A threonine lodged between a cysteine and a phenylalanine marks this site on DnaJ homolog subfamily C member 24-like, from Hymenoptera. It lies in a loop, beside an acidic stretch where a helix ends. The binder is a helical miniprotein of 86 residues. All structures and binding outcomes here are computational estimates, and none has been measured.

Target sequence: MSEESFTNYYEILGCDRDSTYEDLKQAYHELVLRYHPDKISATGSSDANKFRKIDEAWKILRDPCLRRQYDVEFKQAELEADCELVYAKLKPEELETTGENNAMSYPCRCGSSYSVNIEDLREKNNVLHIYCEECTFMIIVET

Starting binder: SYYYELSREIKRFVLENVNRDKEATIEMLRYAREVILMLNSKTARLKAEKLEEIERNYDSLSPERRLERSRIILDDMEELYRKLNN

That threonine is the target's Thr136. Each candidate makes its mutations in the incumbent, the best binder so far, and is compared with it.

## Candidate 1: positions 42 and 73

We begin with isoleucine in place of Lys42 and tyrosine in place of Ile73. Lys42, in binder helix 3, forms a salt bridge with target Glu3, packs against Tyr131 and hydrogen-bonds through its backbone to Glu80. Ile73, in helix 4, grazes target Thr136.

The calculation strongly disfavors this candidate and finds no reliable pose. Lost charge pairing or the added ring could be responsible.

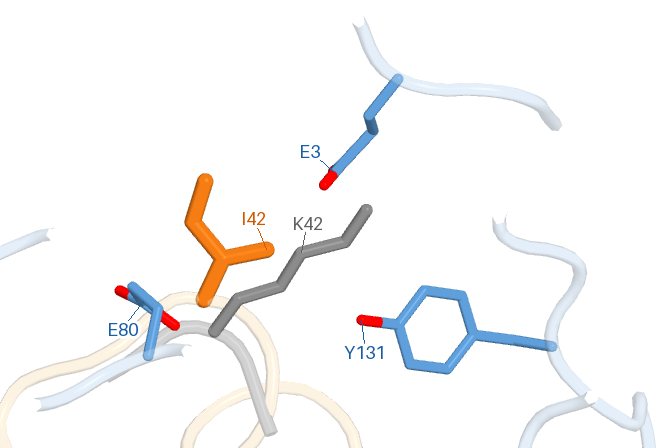
Isoleucine in place of Lys42 (variant overlaid on the earlier pose), with the old side chain gray, the new one orange, and target Glu3, Glu80 and Tyr131 blue. Dashes in these pictures mark polar contacts in a single prediction; the text goes by what most predictions agree on, which may be fewer bonds.

## Candidate 2: positions 40 and 80

Here we have glycine in place of Asn40 and valine in place of Leu80. Asn40, in a loop, hydrogen-bonds through its backbone to target Gln76; Leu80, in helix 4, rests on target Cys83.

This is a better predicted binder and becomes the incumbent. Gly40 keeps the bond, which needs no side chain, and Val80 touches both Cys83 and Leu85 of the target. Loop flexibility or a snugger hydrophobic fit may help.

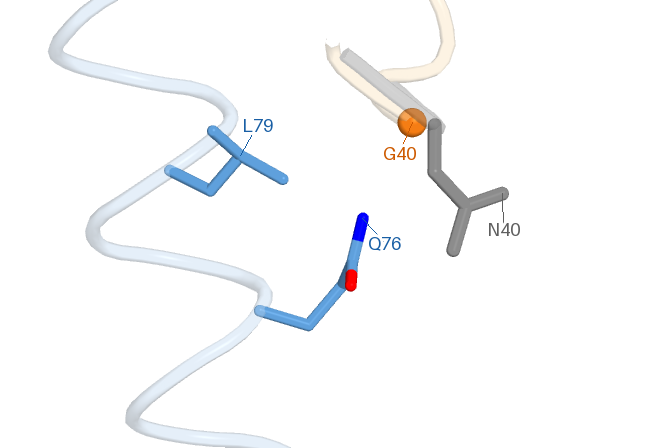
Glycine in place of Asn40, near target Gln76 and Leu79.

## Candidate 3: positions 39 and 84

Take isoleucine in place of Leu39 and arginine in place of Leu84. Leu39, in helix 2, only brushes target Leu79 and Cys83, while Leu84, in helix 4, packs against target Asp82.

A far poorer predicted binder results, with no dependable pose. Arginine might seem to suit an aspartate neighbor, but nearby opposite charges do not guarantee a fit.

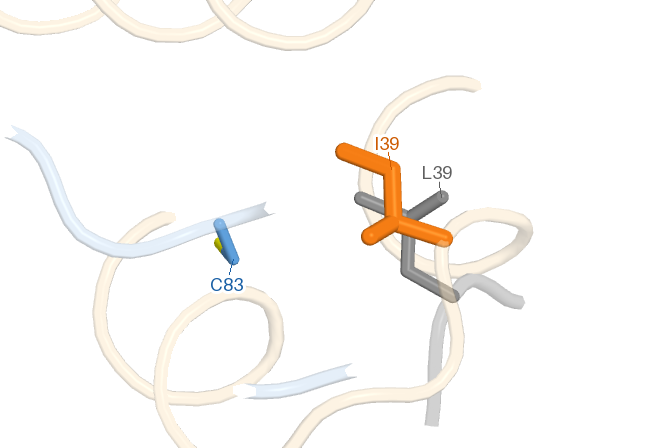
Isoleucine in place of Leu39, beside target Cys83.

## Candidate 4: positions 41 and 43

This candidate has tyrosine in place of Ser41 and valine in place of Thr43. The loop serine lies against target Leu79 and Cys83; Thr43, in helix 3, meets target Tyr131.

The pair is heavily disfavored, and its placement is uncertain. A ring may be too bulky at 41, or the threonine hydroxyl may be missed.

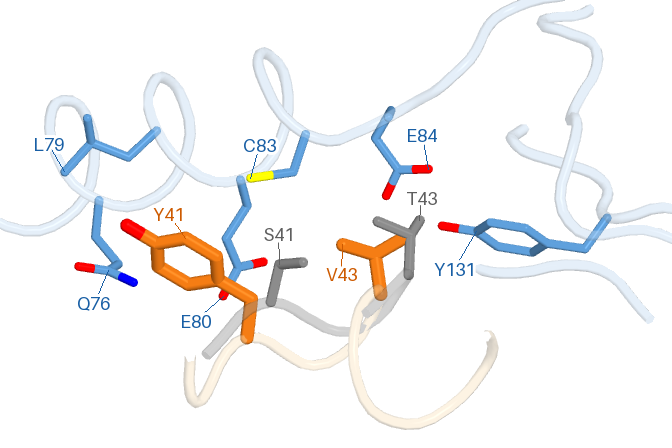
Tyrosine in place of Ser41 and valine in place of Thr43, among target Leu79, Cys83 and Tyr131.

## Candidate 5: positions 76 and 79

In helix 4, consider asparagine in place of Asp76 and aspartate in place of Glu79. Asp76 pairs with target Arg109, hydrogen-bonds to the side chain and backbone of Thr136, and packs against Leu85 and Phe137. Glu79 also leans on target Leu85.

Predicted binding is much poorer, without a convincing pose. Asparagine keeps aspartate's shape but not its charge, plausibly weakening that network, though the shorter residue at 79 may contribute.

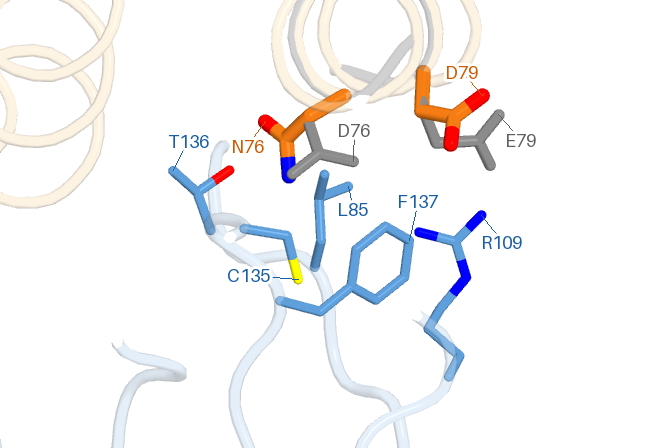
Asparagine in place of Asp76 and aspartate in place of Glu79, overlaid on the earlier pose near target Leu85, Arg109 and Thr136.

## Candidate 6: positions 76 and 79

Asparagine in place of Asp76 now comes with arginine in place of Glu79, altering the same contacts around target Thr136 and Leu85.

Again the calculation strongly disfavors the candidate and cannot place it reliably. The shared asparagine is a suspect, but both candidates also remove Glu79.

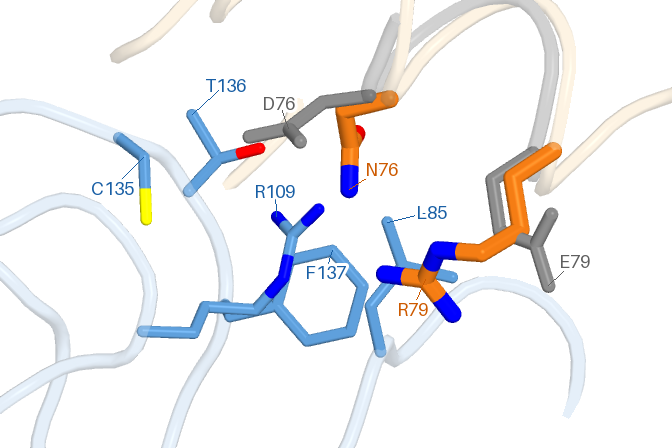
Asparagine in place of Asp76 and arginine in place of Glu79, overlaid on the earlier pose near target Leu85, Arg109 and Thr136.

## Candidate 7: positions 69 and 79

Next come alanine in place of Arg69, a helix 4 residue that skims target Glu134, and lysine in place of Glu79, the neighbor of target Leu85.

This is a far poorer predicted binder, with no settled pose. Asp76 is intact here, so Glu79 may matter in its own right, although the loss of Arg69 clouds that inference.

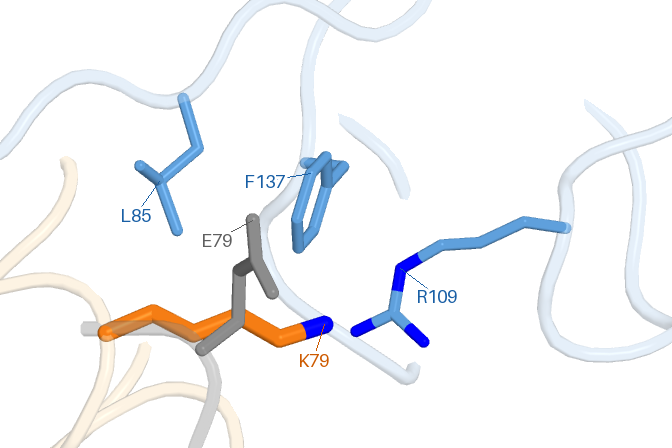
Lysine in place of Glu79, near target Leu85, Arg109 and Phe137.

## Candidate 8: positions 39 and 73

The mutations are methionine in place of Leu39 and alanine in place of Ile73. The leucine grazes target Leu79 and Cys83, and the isoleucine grazes target Glu134, Cys135 and Thr136.

The calculation disfavors them by a wide margin, yielding no trustworthy pose. Such light contacts do not explain this; perhaps these residues support the binder's own fold.

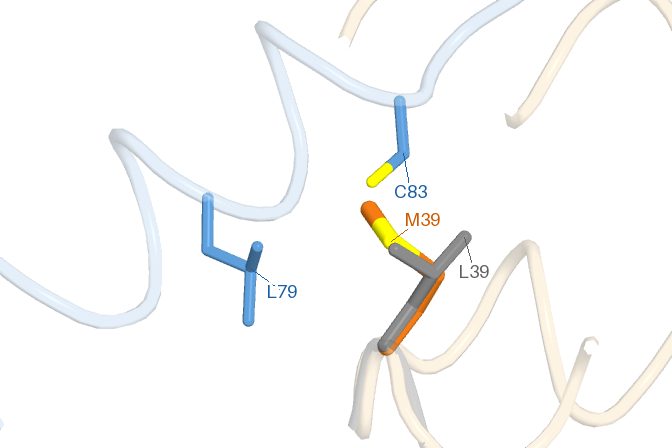
Methionine in place of Leu39, overlaid on the earlier pose beside target Leu79 and Cys83.

## Candidate 9: positions 76 and 83

Now we have serine in place of Asp76, the partner of target Arg109 and Thr136, and alanine in place of Lys83. This helix 4 lysine hydrogen-bonds to the target backbone at Ala81, Asp82 and Glu84.

The candidate is a much poorer predicted binder. Its pose shifts: Ser76 bonds to the backbone of target Cys135, Ala83 scarcely reaches target Leu85, and binder residues 40 and 41 lose their hold on the target helix. Removing both charged anchors probably lets the binder slide.

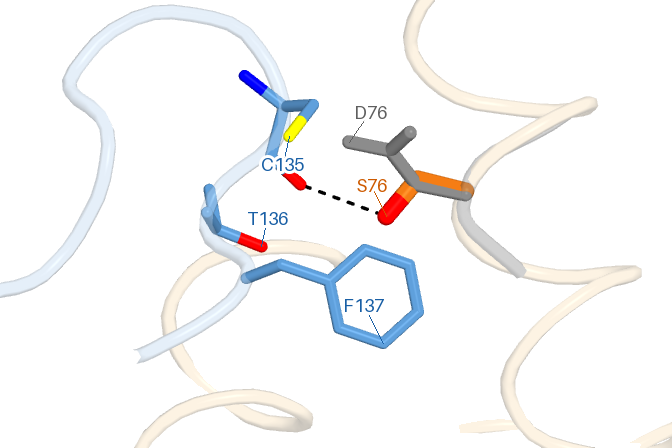
Serine in place of Asp76, with the old binder overlaid on the new pose near target Cys135, Thr136 and Phe137.

## Candidate 10: positions 73 and 76

Consider lysine in place of Ile73 and phenylalanine in place of Asp76. The first lightly touches the target's Thr136 loop, and the second hydrogen-bonds to it.

Both together are sharply disfavored, with no credible pose. Phenylalanine cannot supply aspartate's polar bonds, and lysine may disturb packing at 73.

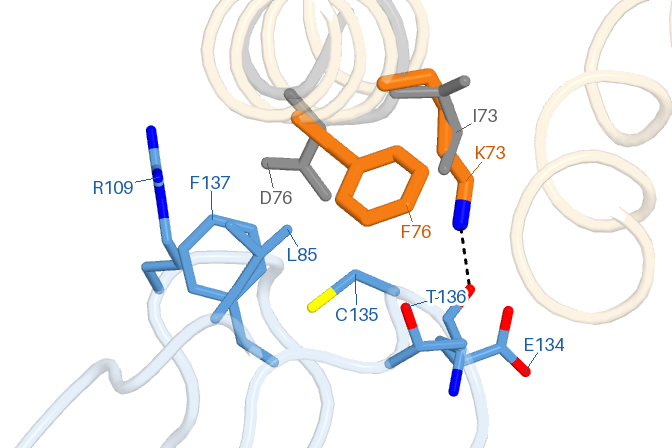
Phenylalanine in place of Asp76 and lysine in place of Ile73, near target Arg109, Cys135, Thr136 and Phe137.

## Candidate 11: positions 36 and 68

This candidate carries valine in place of Ile36, in helix 2, and arginine in place of Glu68, in helix 4. Neither original residue touches the target consistently.

The calculation favors it, and it becomes the incumbent. Arg68 forms a salt bridge with target Glu134 and bonds to the backbone of Cys110, while Val36 makes no steady contact. Charge reversal beside an acidic loop is the likelier explanation, though it is not tested alone.

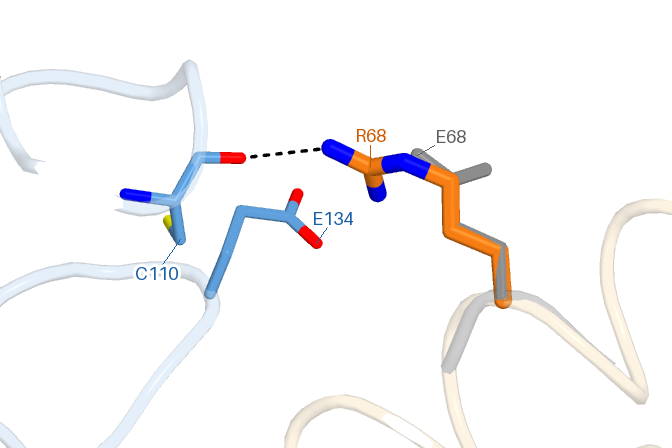
Arginine in place of Glu68, with target Cys110 and Glu134.

## Candidate 12: positions 20 and 47

Here are tyrosine in place of Arg20, a loop residue without steady target contact, and isoleucine in place of Lys47, which packs against and hydrogen-bonds to target Thr136 from helix 3.

We get a better predicted binder and carry both mutations forward. Ile47 keeps the packing without the bond, Tyr20 stays out of contact, and binder Thr43 trades target Tyr131 for Cys83. Threonine has a methyl group as well as a hydroxyl, so a hydrophobic neighbor may suit it.

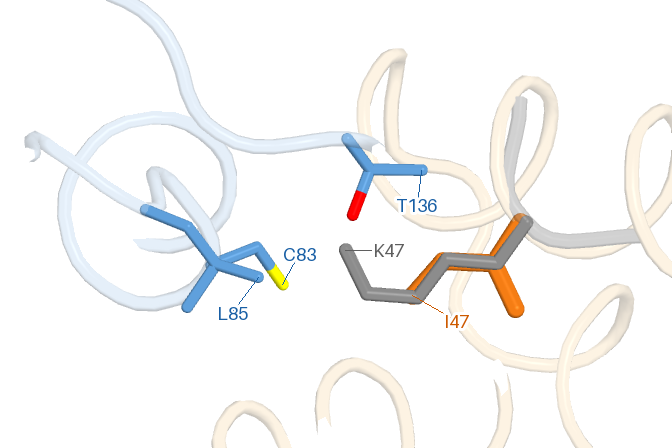
Isoleucine in place of Lys47, near target Cys83, Leu85 and Thr136.

## Candidate 13: positions 50 and 83

Take arginine in place of both Lys50 and Lys83. From helix 3, Lys50 bonds to the backbone of target Glu133 and packs against Glu134; Lys83 bonds to the backbone of target Asp82 and Glu84.

The result is a poorer predicted binder. Arg50 bonds along the target backbone from Cys132 to Cys135, but Arg83 loses Asp82. Lysine's compact tip may fit the target's helix end better, and additional bonds elsewhere need not compensate.

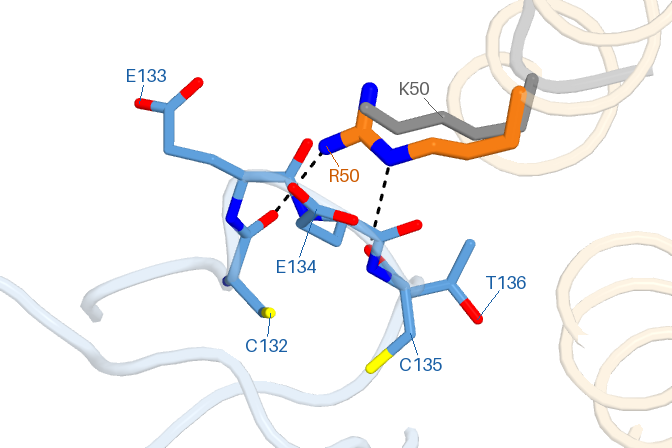
Arginine in place of Lys50, beside target Cys132 through Thr136.

## Candidate 14: positions 42 and 83

The pair here is methionine in place of Lys42, which contacts target Glu80 and Tyr131, and tyrosine in place of Lys83, which bonds to the backbone of target Asp82 and Glu84.

The calculation strongly disfavors it. In a shifted pose, Met42 retains only Tyr131 and Tyr83 rests on target Cys83 without the lysine's bonds. Losing positive charge against an acidic surface is a likely cause.

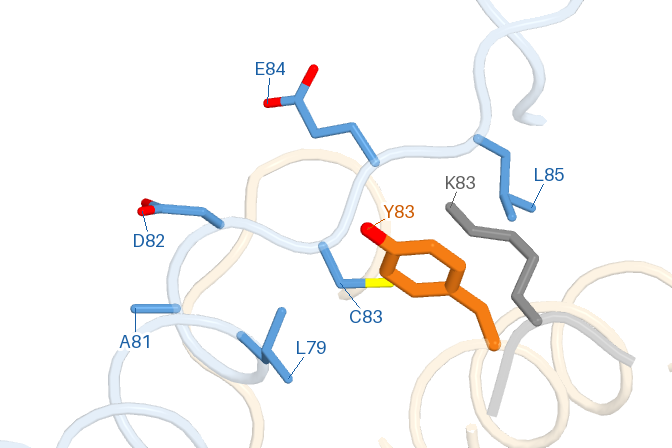
Tyrosine in place of Lys83, near target Asp82, Cys83 and Glu84.

## Candidate 15: positions 39 and 42

Now we examine phenylalanine in place of Leu39, which brushes target Leu79 and Cys83, and arginine in place of Lys42, which meets target Glu80 and Tyr131.

This is a far poorer predicted binder. Phe39 packs against target Cys83 and Arg42 keeps only its backbone bond to Glu80, while binder Lys83 and Leu84 both lose target Asp82. The ring may be prying that edge apart.

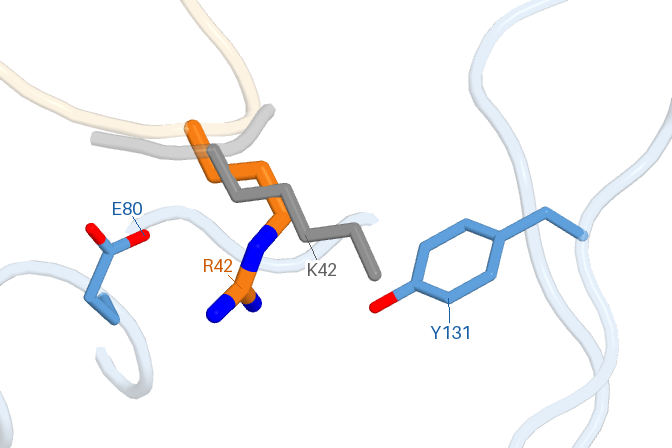
Arginine in place of Lys42, with target Glu80 and Tyr131.

## Candidate 16: positions 47 and 84

Next are leucine in place of Ile47, which rests on target Thr136, and phenylalanine in place of Leu84, which rests on target Asp82 and Cys83.

The candidate is disfavored. Leu47 keeps its contact and Phe84 even adds target Leu79, so the contacts offer no clear explanation.

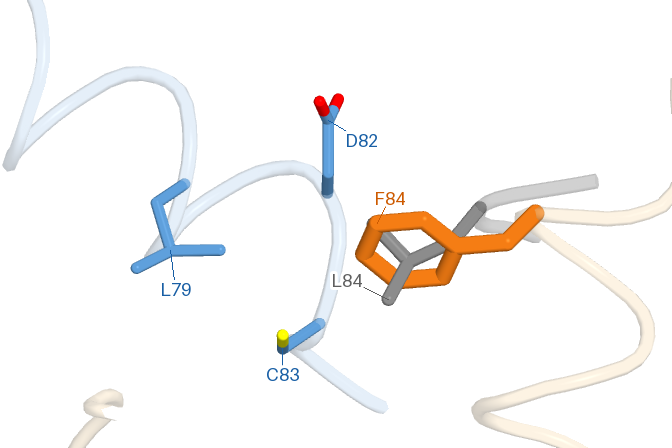
Phenylalanine in place of Leu84, against target Leu79, Asp82 and Cys83.

## Candidate 17: positions 42 and 43

Arginine in place of Lys42 returns, with glutamine in place of Thr43. The lysine touches target Glu80 and Tyr131, and the threonine touches target Cys83.

Favored by the calculation, this candidate becomes the incumbent. Arg42 forms salt bridges with target Glu3 and Glu84. Gln43 packs against target Cys83 and Leu85 and hydrogen-bonds to Thr136 and the Leu85 backbone, its longer amide side chain apparently linking both target loops. The contrast with candidate 15 suggests that arginine's partner mutation matters greatly.

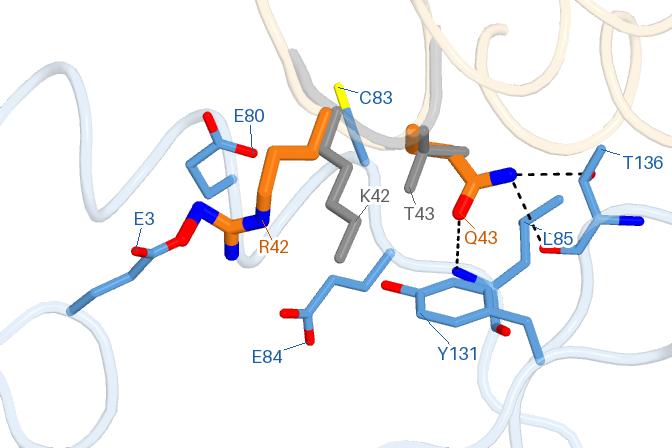
Glutamine in place of Thr43 and arginine in place of Lys42, among target Glu3, Glu84, Leu85 and Thr136.

## Candidate 18: positions 72 and 80

In helix 4, we have serine in place of Ile72, which covers target Cys110 and Cys135, and isoleucine in place of Val80, which packs against target Cys83 and Leu85.

Predicted binding is far poorer. Ile80 keeps its contacts, but Ser72 merely grazes target Arg109, and binder Gln43 loses some of its bonding. Uncovering the cysteines probably costs hydrophobic packing, although crowding at 80 is also possible.

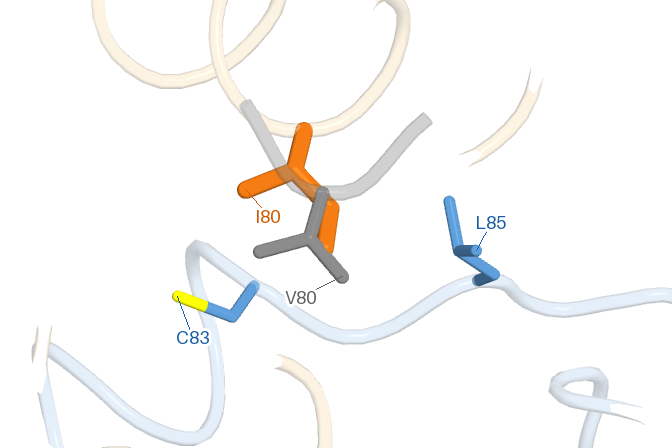
Isoleucine in place of Val80, against target Cys83 and Leu85.

## Candidate 19: positions 27 and 42

Consider arginine in place of Glu27, a helix 2 residue without steady target contact, and lysine in place of Arg42, which pairs with target Glu3 and Glu84.

The calculation has essentially no preference, so the incumbent stays. Lys42 gives up the salt bridges but packs against target Tyr131, and Arg27 makes no lasting contact. This hints that either basic residue serves, and that Gln43 accounts for much of the gain in candidate 17.

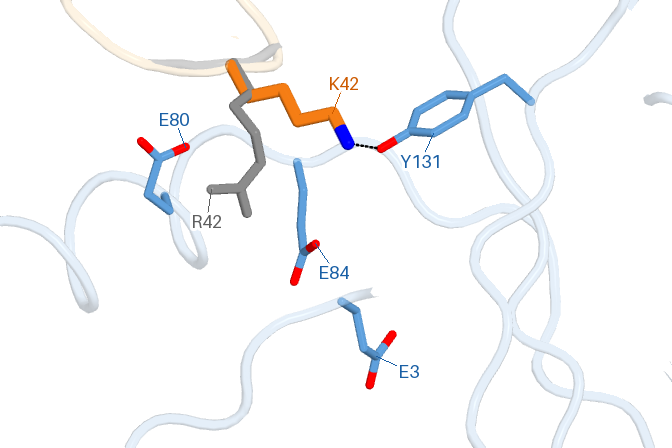
Lysine in place of Arg42, near target Glu3, Glu80, Glu84 and Tyr131.

## What the target asks of a binder

The best design is candidate 17, a far better predicted binder than the start, with a confidently modelled interface. It carries Tyr20, Val36, Gly40, Arg42, Gln43, Ile47, Arg68 and Val80.

Final binder: SYYYELSREIKRFVLENVNYDKEATIEMLRYAREVVLMLGSRQARLIAEKLEEIERNYDSLSPERRLRRSRIILDDMEEVYRKLNN

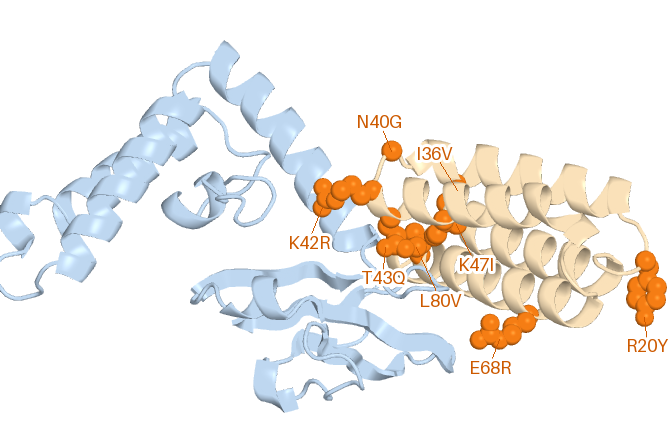
The final complex, with the target pale blue, the binder pale orange and the changed side chains as orange spheres.

Because the mutations come in pairs, lessons about single positions remain inferences. Around target Thr136, the predictions favor hydrogen bonding from binder Asp76 and Gln43, with hydrophobic packing from Leu46 and Ile47. They favor aliphatic cover from Ile72 over the target's Cys110 and Cys135, and from Val80 and Leu84 around its Cys83, with small loop residues at binder positions 40 and 41.

The acidic edges appear to want positive charge: arginine or lysine at binder position 42, arginine at 68, and lysines at 50 and 83 reaching the target backbone. The predictions argue against replacing binder Asp76 or Glu79, shrinking Ile72, or putting aromatic rings at 39, 41, 83 or 84. Even the lightly touching Leu39 and Ile73 seem best kept, since every candidate that alters either is strongly disfavored.